# Mutating a minibinder against a cAMP-binding protein

The target is a cAMP-binding protein from Pseudomonadota, possibly a single domain of it: MPQIPQIKRHFNAGATIYTIGDKAESVYLIHSGEVSILSTHGLEIGTLADGEMFGEVGRVIGSPRTVTAKAKTRCIIHEIDWEIVQSKLAEADPILVAIIRGLALRIGDANDLTEKYWRELSIYKSLEDTEKKE

The starting design is a 91-residue minibinder: SIDYENLTDEQLLKIMVKSMKKRLGRLLGADEFVDEIFDILDNEPELLEDEEVLEEILSQVPPHARPFIREVFKTAGILNKIFERMREAAQ

Here is the predicted structure of the unmutated complex.
Amino acid sequence: MPQIPQIKRHFNAGATIYTIGDKAESVYLIHSGEVSILSTHGLEIGTLADGEMFGEVGRVIGSPRTVTAKAKTRCIIHEIDWEIVQSKLAEADPILVAIIRGLALRIGDANDLTEKYWRELSIYKSLEDTEKKE
Amino acid sequence: SIDYENLTDEQLLKIMVKSMKKRLGRLLGADEFVDEIFDILDNEPELLEDEEVLEEILSQVPPHARPFIREVFKTAGILNKIFERMREAAQ
């Protein structure tokens, strides 16, 4: 019954939503469009689309923004103040909160290792393409 | 079919969990296995302590994703132990 206060935002393709190191003050829900998640080294480690949320992992595990989020296409995104999300987590079933924390930890680990893996693979593939004339 | 304009508390947290599971599955290239493990946590959590169940799941997982799926399975097992302790403490 109660409705979540939120701000509807429009982002042009290429717009930065937030940058690594920014204070994490909001969580975002994608209404339409695609959002690129970029690592510390600028590697695109993921693309999110309609109905997906982002910006929650760092606040759930207590760290600043660990990735950069950029609009890949024109986006309509609902911004929800973290303090609102935090208040809902504080009232939630502790089991649900534990699930959210476990997922956040695994996503953080997966992001870090995905960056390392894809950087190594990208270097190898670049060298291979240069040596092979196909 | 998300009602973006009229989002409720229950919907917010459910969307968050669903989105996080989906993101994790994509990062690992193993969507159905992440879903399967969390379905086990929800419905048959005793299987999370069964090494044969883990090995059966891993046998179907692409090799590069196996270490990550092992960690997801382990995490779900830890979560179940936490849940049991929370339920006991609430008694």
């Amino acid at each position: 019954m109660p409705q979540i206060p939120q701000i509807k935002r429009h982002f042009n393709a290429g717009a930065t939503i937030y940058t690594i190191g920014d204070k994490a003050e909001s969580v975002y829900l994608i209404h339409s469009g695609e959002v690129s998640i970029l690592s510390t080294h600028g590697l695109e480690i993921g693309t999110l689309a309609d109905g997906e949320m982002f910006g929650e992992v760092g606040r759930v595990i207590g760290s600043p923004r660990t990735v950069t989020a950029k609009a890949k296409t024109r986006c309509i995104i609902h911004e929800i103040d973290w303090e609102i999300v935090q208040s809902k987590l504080a009232e939630a079933d502790p089991i649900l909160v534990a699930i959210i924390r476990g997922l956040a930890l695994r996503i953080g680990d997966a992001n870090d290792l995905t960056e390392k893996y894809w950087r190594e693979l990208s270097i190898y593939k670049s060298l291979e393409d240069t040596e092979k004339k196909e | 079919s998300i009602d973006y304009e009229n989002l409720t508390d229950e919907q917010l947290l459910k969307i968050m969990v669903k989105s996080m599971k989906k993101r994790l599955g994509r990062l690992l290239g193993a969507d159905e296995f992440v879903d399967e493990i969390f379905d086990i946590l929800d419905n048959e959590p005793e299987l999370l302590e069964d090494e044969e169940v883990l090995e059966e799941i891993l046998s179907q997982v692409p090799p590069h994703a196996r270490p990550f799926i092992r960690e997801v399975f382990k995490t779900a097992g830890i979560l179940n132990k936490i849940f049991e302790r929370m339920r006991e403490a609430a008694q």

The site spans the target's strands around Leu29 and Met53 and a largely nonpolar helical surface including Leu96, Ile100 and Leu103. The binder meets it with an N-terminal loop, helix 1 and helix 5. All structures and outcomes here are predictions, with no affinity measurements behind them. Each variant is made from, and compared with, the template, meaning the best design so far.

## Helix 1 and the flanking contacts

What do L12F in helix 1 and L79F in helix 5 do?

Prediction: Predicted affinity falls. Binder Phe12 keeps the leucine's contacts with target Ile4 and Met53 and adds Ile80 and Val85, while position 79 trades target Ala98 and Ile99 for Gly102. Binder Tyr4 loses its hydrogen bonds to the backbone of target Ile30 and Gly51, so the larger rings may shift the fit.

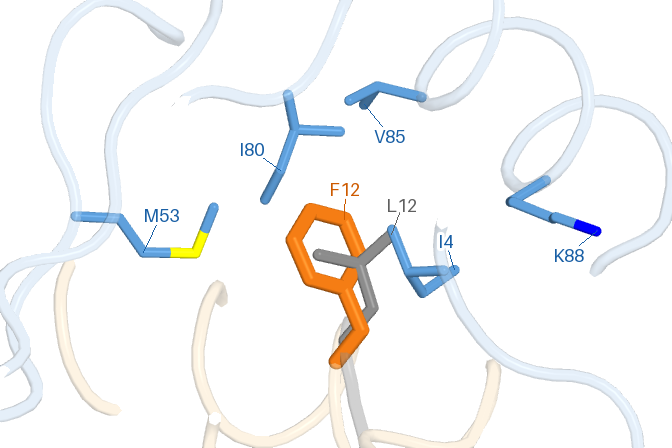
L12F near target Ile4, Met53, Ile80 and Val85, with the old side chain gray, the new one orange and target residues blue. Here and below, any dashes link polar atoms that lie close in one sampled model; only those that persist from model to model count as bonds in the text.

What follows from Y4F in the loop, with M16W and L79R?

Prediction: This variant is expected to reduce affinity. Without a hydroxyl, binder Phe4 cannot bond to target Ile30 and Gly51, and the charged Arg79 leaves target Ala98 and Ile99. Binder Trp16 reaches further, to target Trp82, Val85 and Leu89, apparently without compensating.

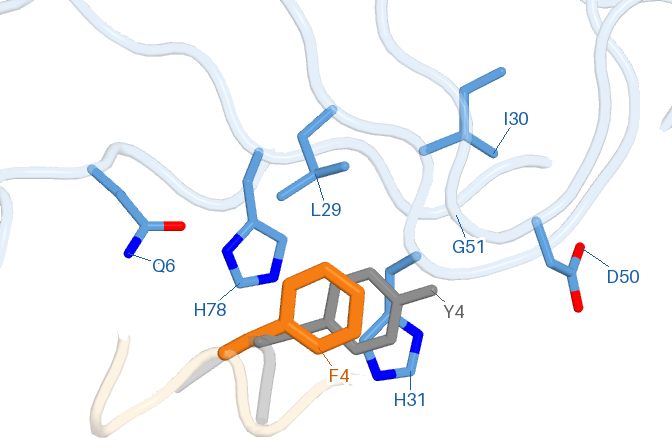
Y4F beside target Leu29, Ile30, His31 and Gly51.

How do I15M and F83Y fare?

Prediction: Predicted affinity is lower. Binder position 15 moves from target Met53 to Leu29, and position 83, in helix 5, loses target Ile95 and Ile99. Tyrosine's hydroxyl may suit that greasy patch poorly.

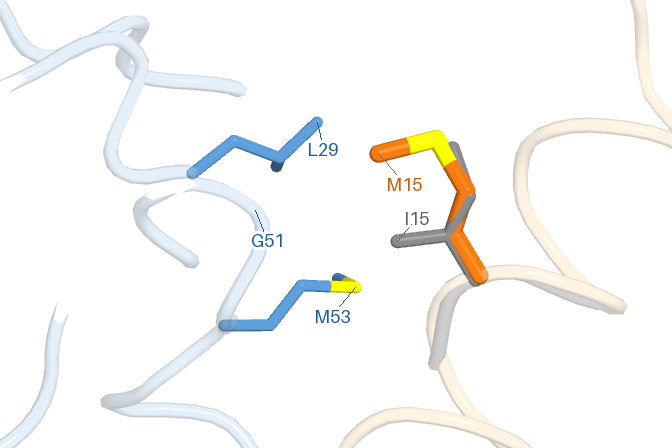
I15M with target Leu29, Gly51 and Met53.

What about N6L in the loop and L13W in helix 1?

Prediction: Predicted affinity is about the same. Binder Trp13 extends beyond target Leu89 and Leu96 to Val85, Lys88, Ala92 and Ile100. Binder Leu6 cannot keep the hydrogen bond to target Gln3, so gain and loss may cancel.

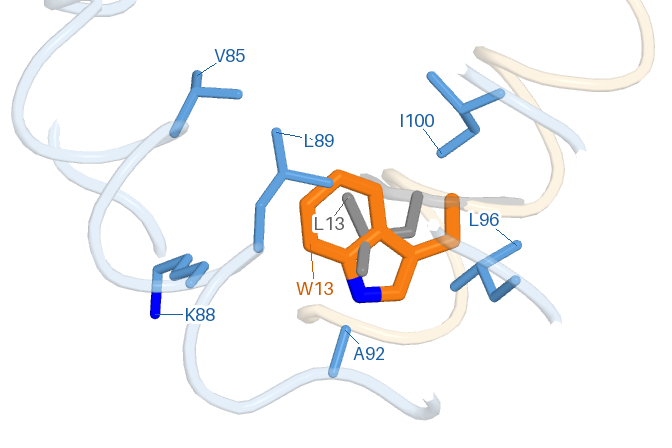
L13W among target Lys88, Leu89, Ala92 and Leu96.

What happens with L13F, I15L and E56Y?

Prediction: Predicted affinity rises sharply, and this variant becomes the template. Binder Phe13 adds target Lys88 and Ala92 to Leu89 and Leu96, while binder Leu15 touches target Leu29 as well as Met53. Binder position 56, in helix 4, has no lasting contact before or after. Fuller nonpolar packing is a plausible cause, though no mutation is tested alone.

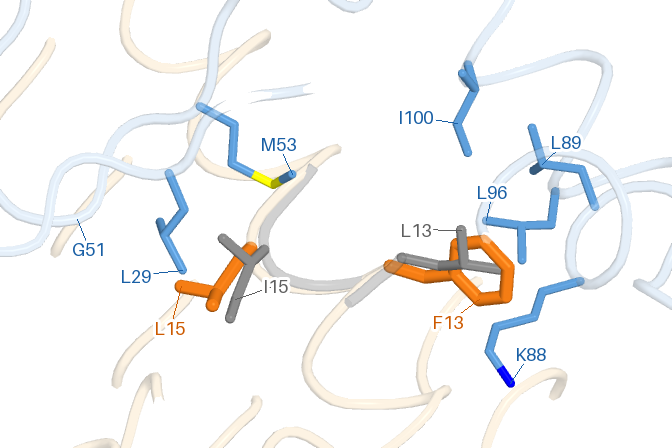
L13F and I15L against target Leu29, Met53, Lys88, Leu89 and Leu96.

How does the template respond to E5Q, F13I and S19F?

Prediction: The mutations are predicted to diminish binding. Neutral Gln5 in the binder's loop loses the salt bridge to target Lys8, and binder Ile13 retains only target Leu96. Binder Phe19 gives up serine's hydrogen bond to the backbone of target Met53. Any of these losses could matter.

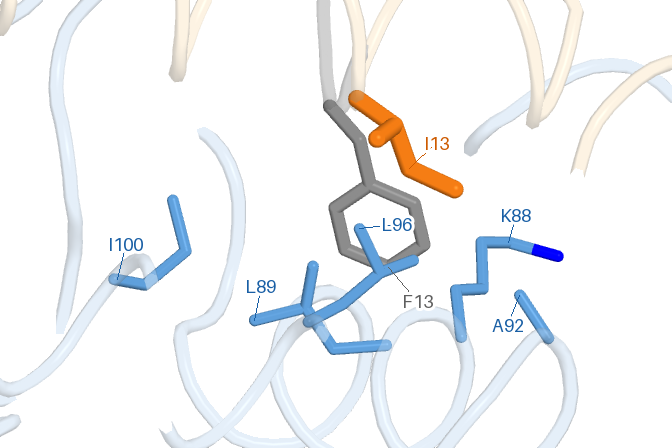
F13I facing target Lys88, Leu89, Ala92 and Leu96.

What comes of F13W, L15V and L24Y, all in helix 1?

Prediction: Predicted affinity holds roughly steady, and the template stays. Binder Trp13 exchanges target Ala92 for Ile100, the shorter Val15 loses target Leu29, and Tyr24 lets go of target Arg106 and Ile107. Binder Tyr4 regains a hydrogen bond to target Gly51, which may help offset this.

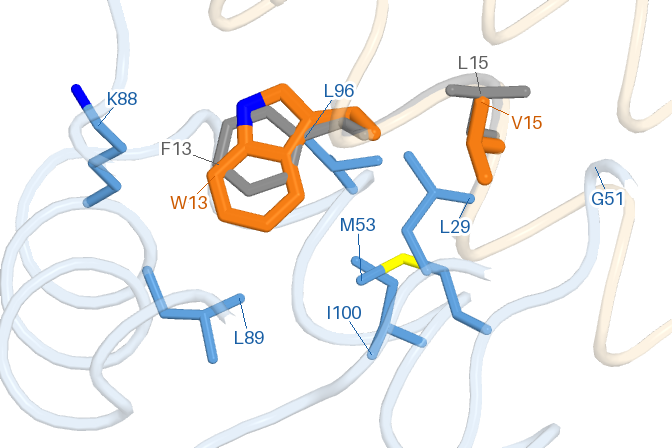
F13W and L15V near target Leu29, Met53, Leu89 and Ile100.

## Helix 5 and the N-terminal region

What is the effect of I82M and R85E in helix 5?

Prediction: The pair is predicted to destabilize the complex greatly. In the template, Ile82 rests against target Asp93, Ile95 and Leu96, and Arg85 forms a salt bridge with that aspartate. Neither replacement holds a contact, and the reversed charge may repel target Asp93.

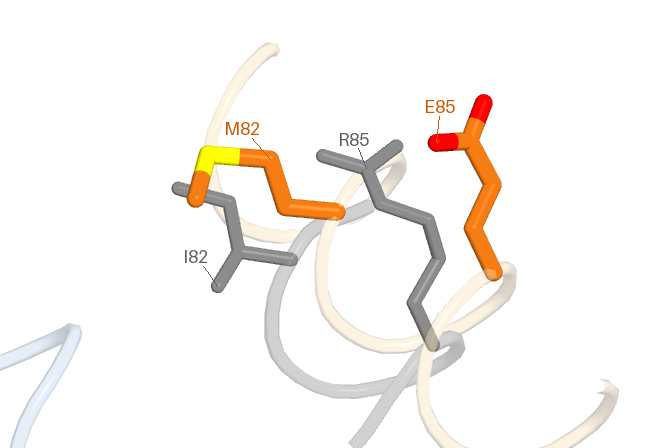
I82M and R85E, with the old binder laid onto the new pose.

And E5G, F13E and I78M?

Prediction: Predicted affinity falls steeply. Binder Gly5 loses the salt bridge to target Lys8, and Glu13 keeps only target Leu96, probably placing a charge where nonpolar packing fits better. Binder position 78 loses only glancing contacts with target Ile95 and Ile99.

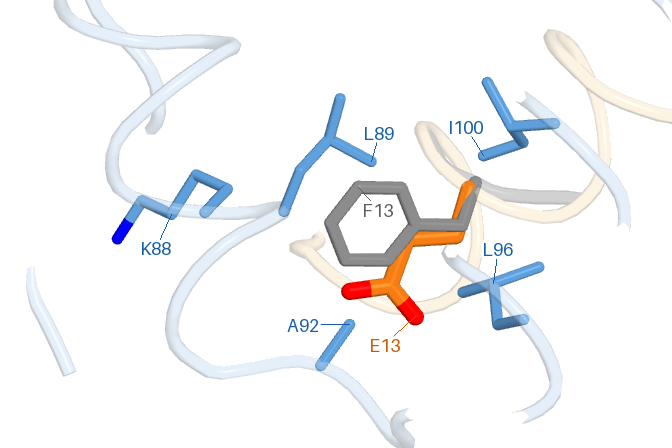
F13E beside target Leu89, Ala92 and Leu96.

Where do E5D, L12R and F83S lead?

Prediction: Predicted affinity is far lower. The binder cannot be placed reliably, so its new contacts are unknown. The template's Leu12 lies against target Ile4 and Met53, where arginine's charge may be unwelcome, and aspartate shortens the binder side chain that reaches target Lys8. Binder Phe83 has no stable contact in this template.

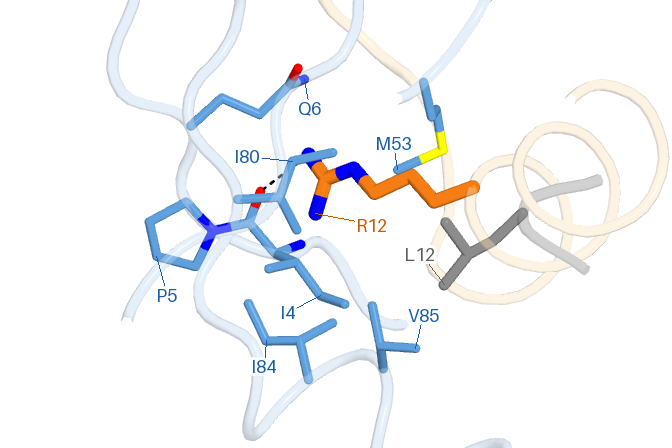
L12R with target Ile4, Met53, Ile80 and Val85.

What do N6R and L79S bring?

Prediction: They are expected to reduce affinity substantially. Binder Arg6 still touches target Gln3 but without a hydrogen bond, and the small, polar Ser79 loses light contact with target Leu96 and Ile99. The salt bridge from binder Glu71 to target Arg106 also disappears, suggesting that helix 5 shifts.

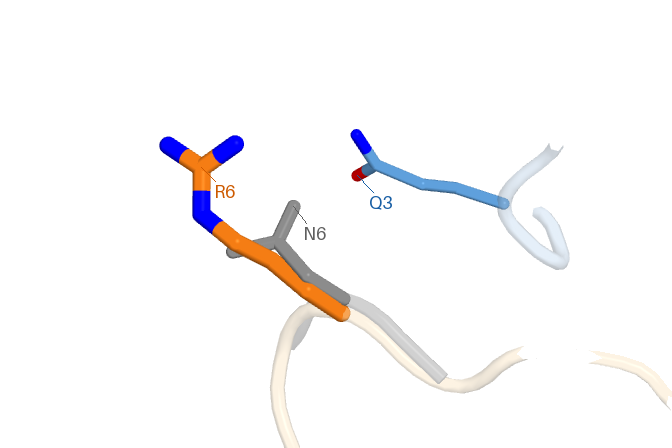
N6R next to target Gln3.

How do D9H, F13V and E71I compare with the template?

Prediction: Predicted affinity is much lower. Binder His9 replaces a salt bridge to target Lys88 with a hydrogen bond to its backbone, and binder Ile71 cannot pair with target Arg106. Binder Val13 reaches only target Leu96. Lost charge pairs and thinner packing may both contribute.

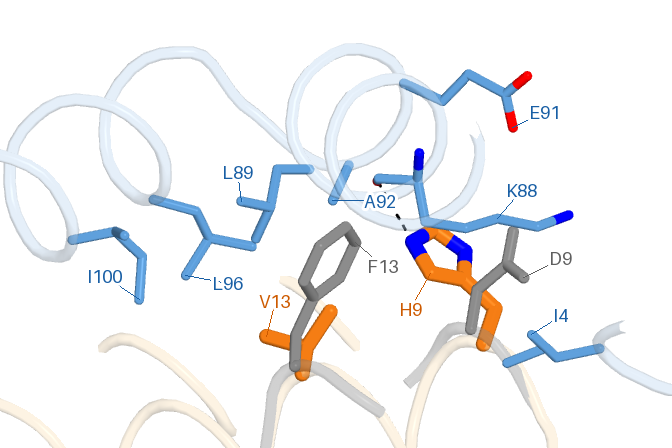
F13V and D9H near target Lys88, Ala92 and Leu96.

What results from Y4H, L24E and R26N?

Prediction: The variant is predicted to destabilize the complex. Binder His4 hydrogen-bonds to target His31 but leaves Gly51. Late in helix 1, Glu24 swaps packing against target Arg106 and Ile107 for a salt bridge to that arginine, while binder Asn26 loses the bridge to target Glu52. The new polar contacts seem not to repay the losses.

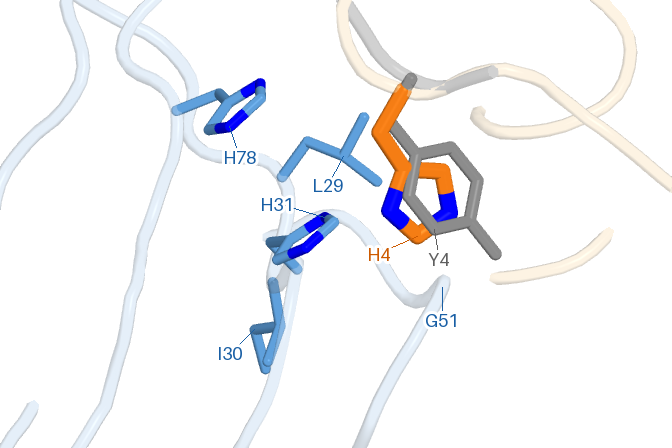
Y4H among target Leu29, His31, Gly51 and His78.

## The central face of helix 1 and its surroundings

What changes with F13Y and F68S?

Prediction: Predicted affinity is essentially unchanged, and neither mutation is kept. Binder Tyr13 preserves the ring's contacts and adds a hydrogen bond to the backbone of target Lys88. Binder Phe68, in helix 5, only grazes target Arg106, so serine probably has little to lose.

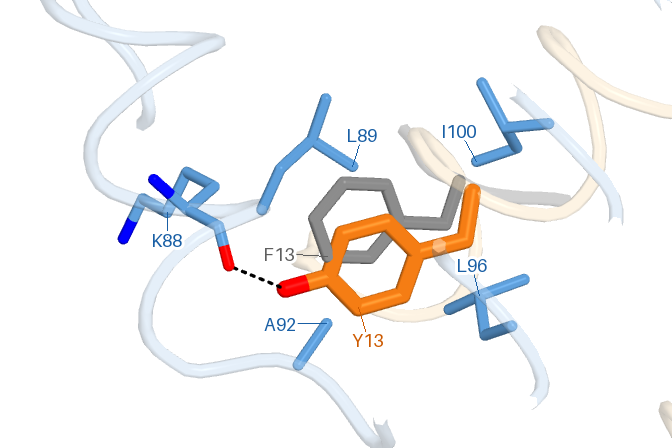
F13Y against target Lys88, Leu89, Ala92 and Leu96.

What about E5S, M20I and L79F?

Prediction: They are predicted to diminish binding severely, and no dependable model of the complex emerges. The template's Met20 touches target Glu56, Ile100, Leu103, Ala104 and Ile107, a space that branched isoleucine may fit badly. Binder Ser5 also lacks the charge that pairs with target Lys8, and L79F appears in an earlier setback, so the cause is unresolved.

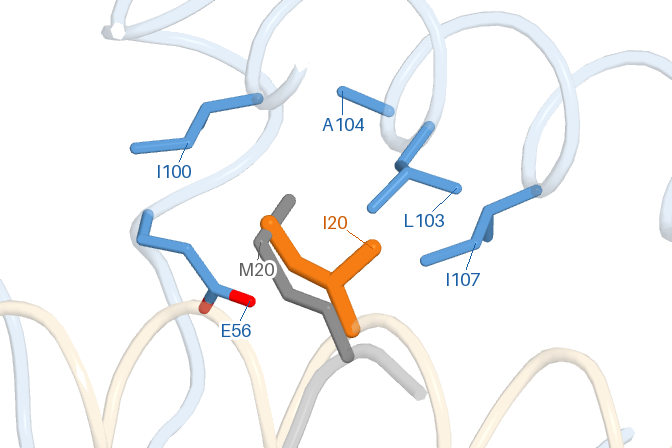
M20I near target Glu56, Ile100, Leu103 and Ile107.

How do the adjacent mutations M20S and K21F fare?

Prediction: Together they are expected to enhance affinity, and both enter the template. Binder Ser20 keeps only target Leu103. Binder Phe21 touches that leucine as lysine does, but without a positive charge near target Arg106. Relief of repulsion may outweigh the lost packing, although the pair is not separated and that close approach of charges also vanishes in some poorer variants.

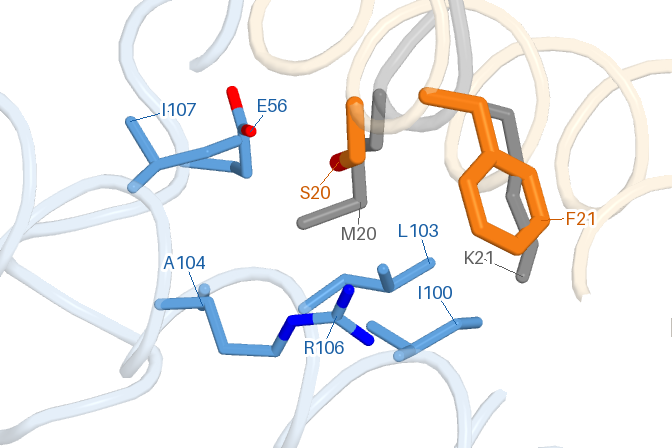
M20S and K21F beside target Leu103, Arg106 and Ile107.

What follows from L7F, S19F and R23V?

Prediction: Predicted affinity falls a long way, leaving the binder's position uncertain. In the template, Ser19 and Arg23 both hydrogen-bond to the backbone of target Met53, and the arginine pairs with target Glu56. Their nonpolar replacements can make none of these bonds, a likely cost. Binder Phe7 also adds bulk where leucine meets target Ile4 and Leu29.

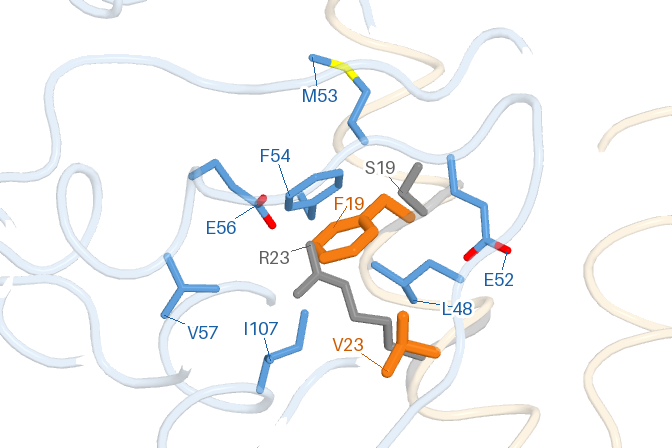
R23V and S19F near target Glu52, Met53 and Glu56, with the variant laid onto the earlier design's pose.

What do L7Q, M16Y and R23N do?

Prediction: Predicted affinity is far lower, again with no trustworthy placement. Binder Asn23 lacks arginine's reach and charge, and Gln7 makes a nonpolar contact position polar. Tyrosine may crowd the space binder Met16 occupies among target Met53, Glu56, Val85 and Ile100.

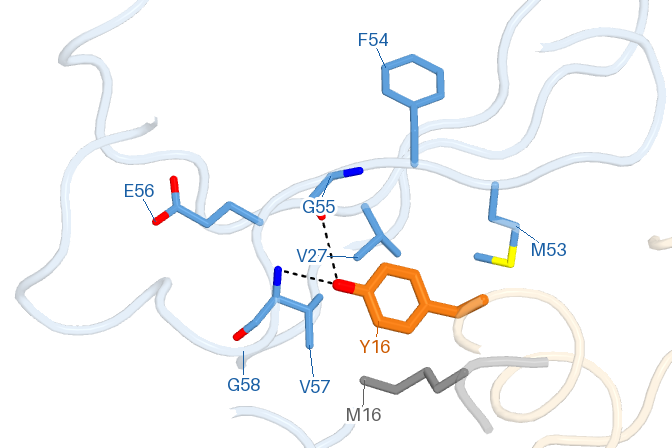
M16Y with target Met53, Phe54 and Glu56.

## The whole interface

The best design carries L13F, I15L, M20S, K21F and E56Y. Its predicted affinity is far higher than the starting design's, and its interface is modelled with confidence.

Its sequence is: SIDYENLTDEQLFKLMVKSSFKRLGRLLGADEFVDEIFDILDNEPELLEDEEVLEYILSQVPPHARPFIREVFKTAGILNKIFERMREAAQ

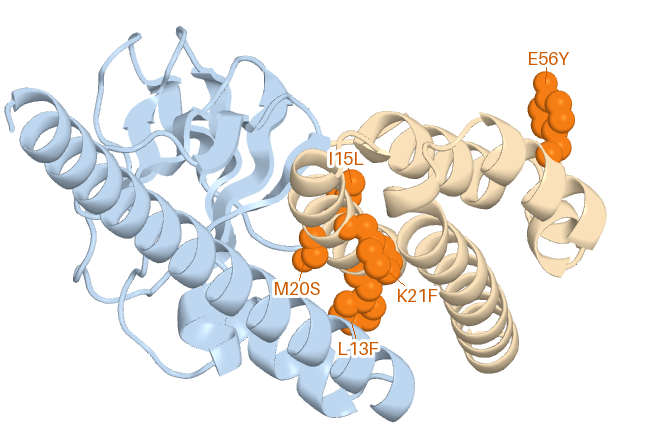
The final complex, with the target pale blue, the binder pale orange and side chains that differ from the start as orange spheres.

Because mutations come in groups, each position's preference is an inference. The predictions favor a nonpolar face on helix 1: binder Leu12, Leu15 and Met16 around target Met53, and an aromatic ring at position 13 against target Leu89 and Leu96. Phenylalanine serves there, and tyrosine and tryptophan appear tolerated. Near target Leu103, they favor a small residue at binder position 20 together with an uncharged ring at 21.

Around this core, they favor keeping the hydroxyls of binder Tyr4 and Ser19, aliphatic side chains at 79 and 82, and complementary charges: binder Arg23 with target Glu56, and likewise Arg26 with Glu52, Arg85 with Asp93, Glu5 with Lys8, Asp9 with Lys88 and Glu71 with Arg106. They disfavor variants that break these pairs, put a charge at binder position 12 or 13, or shrink the ring at 13 to a branched side chain.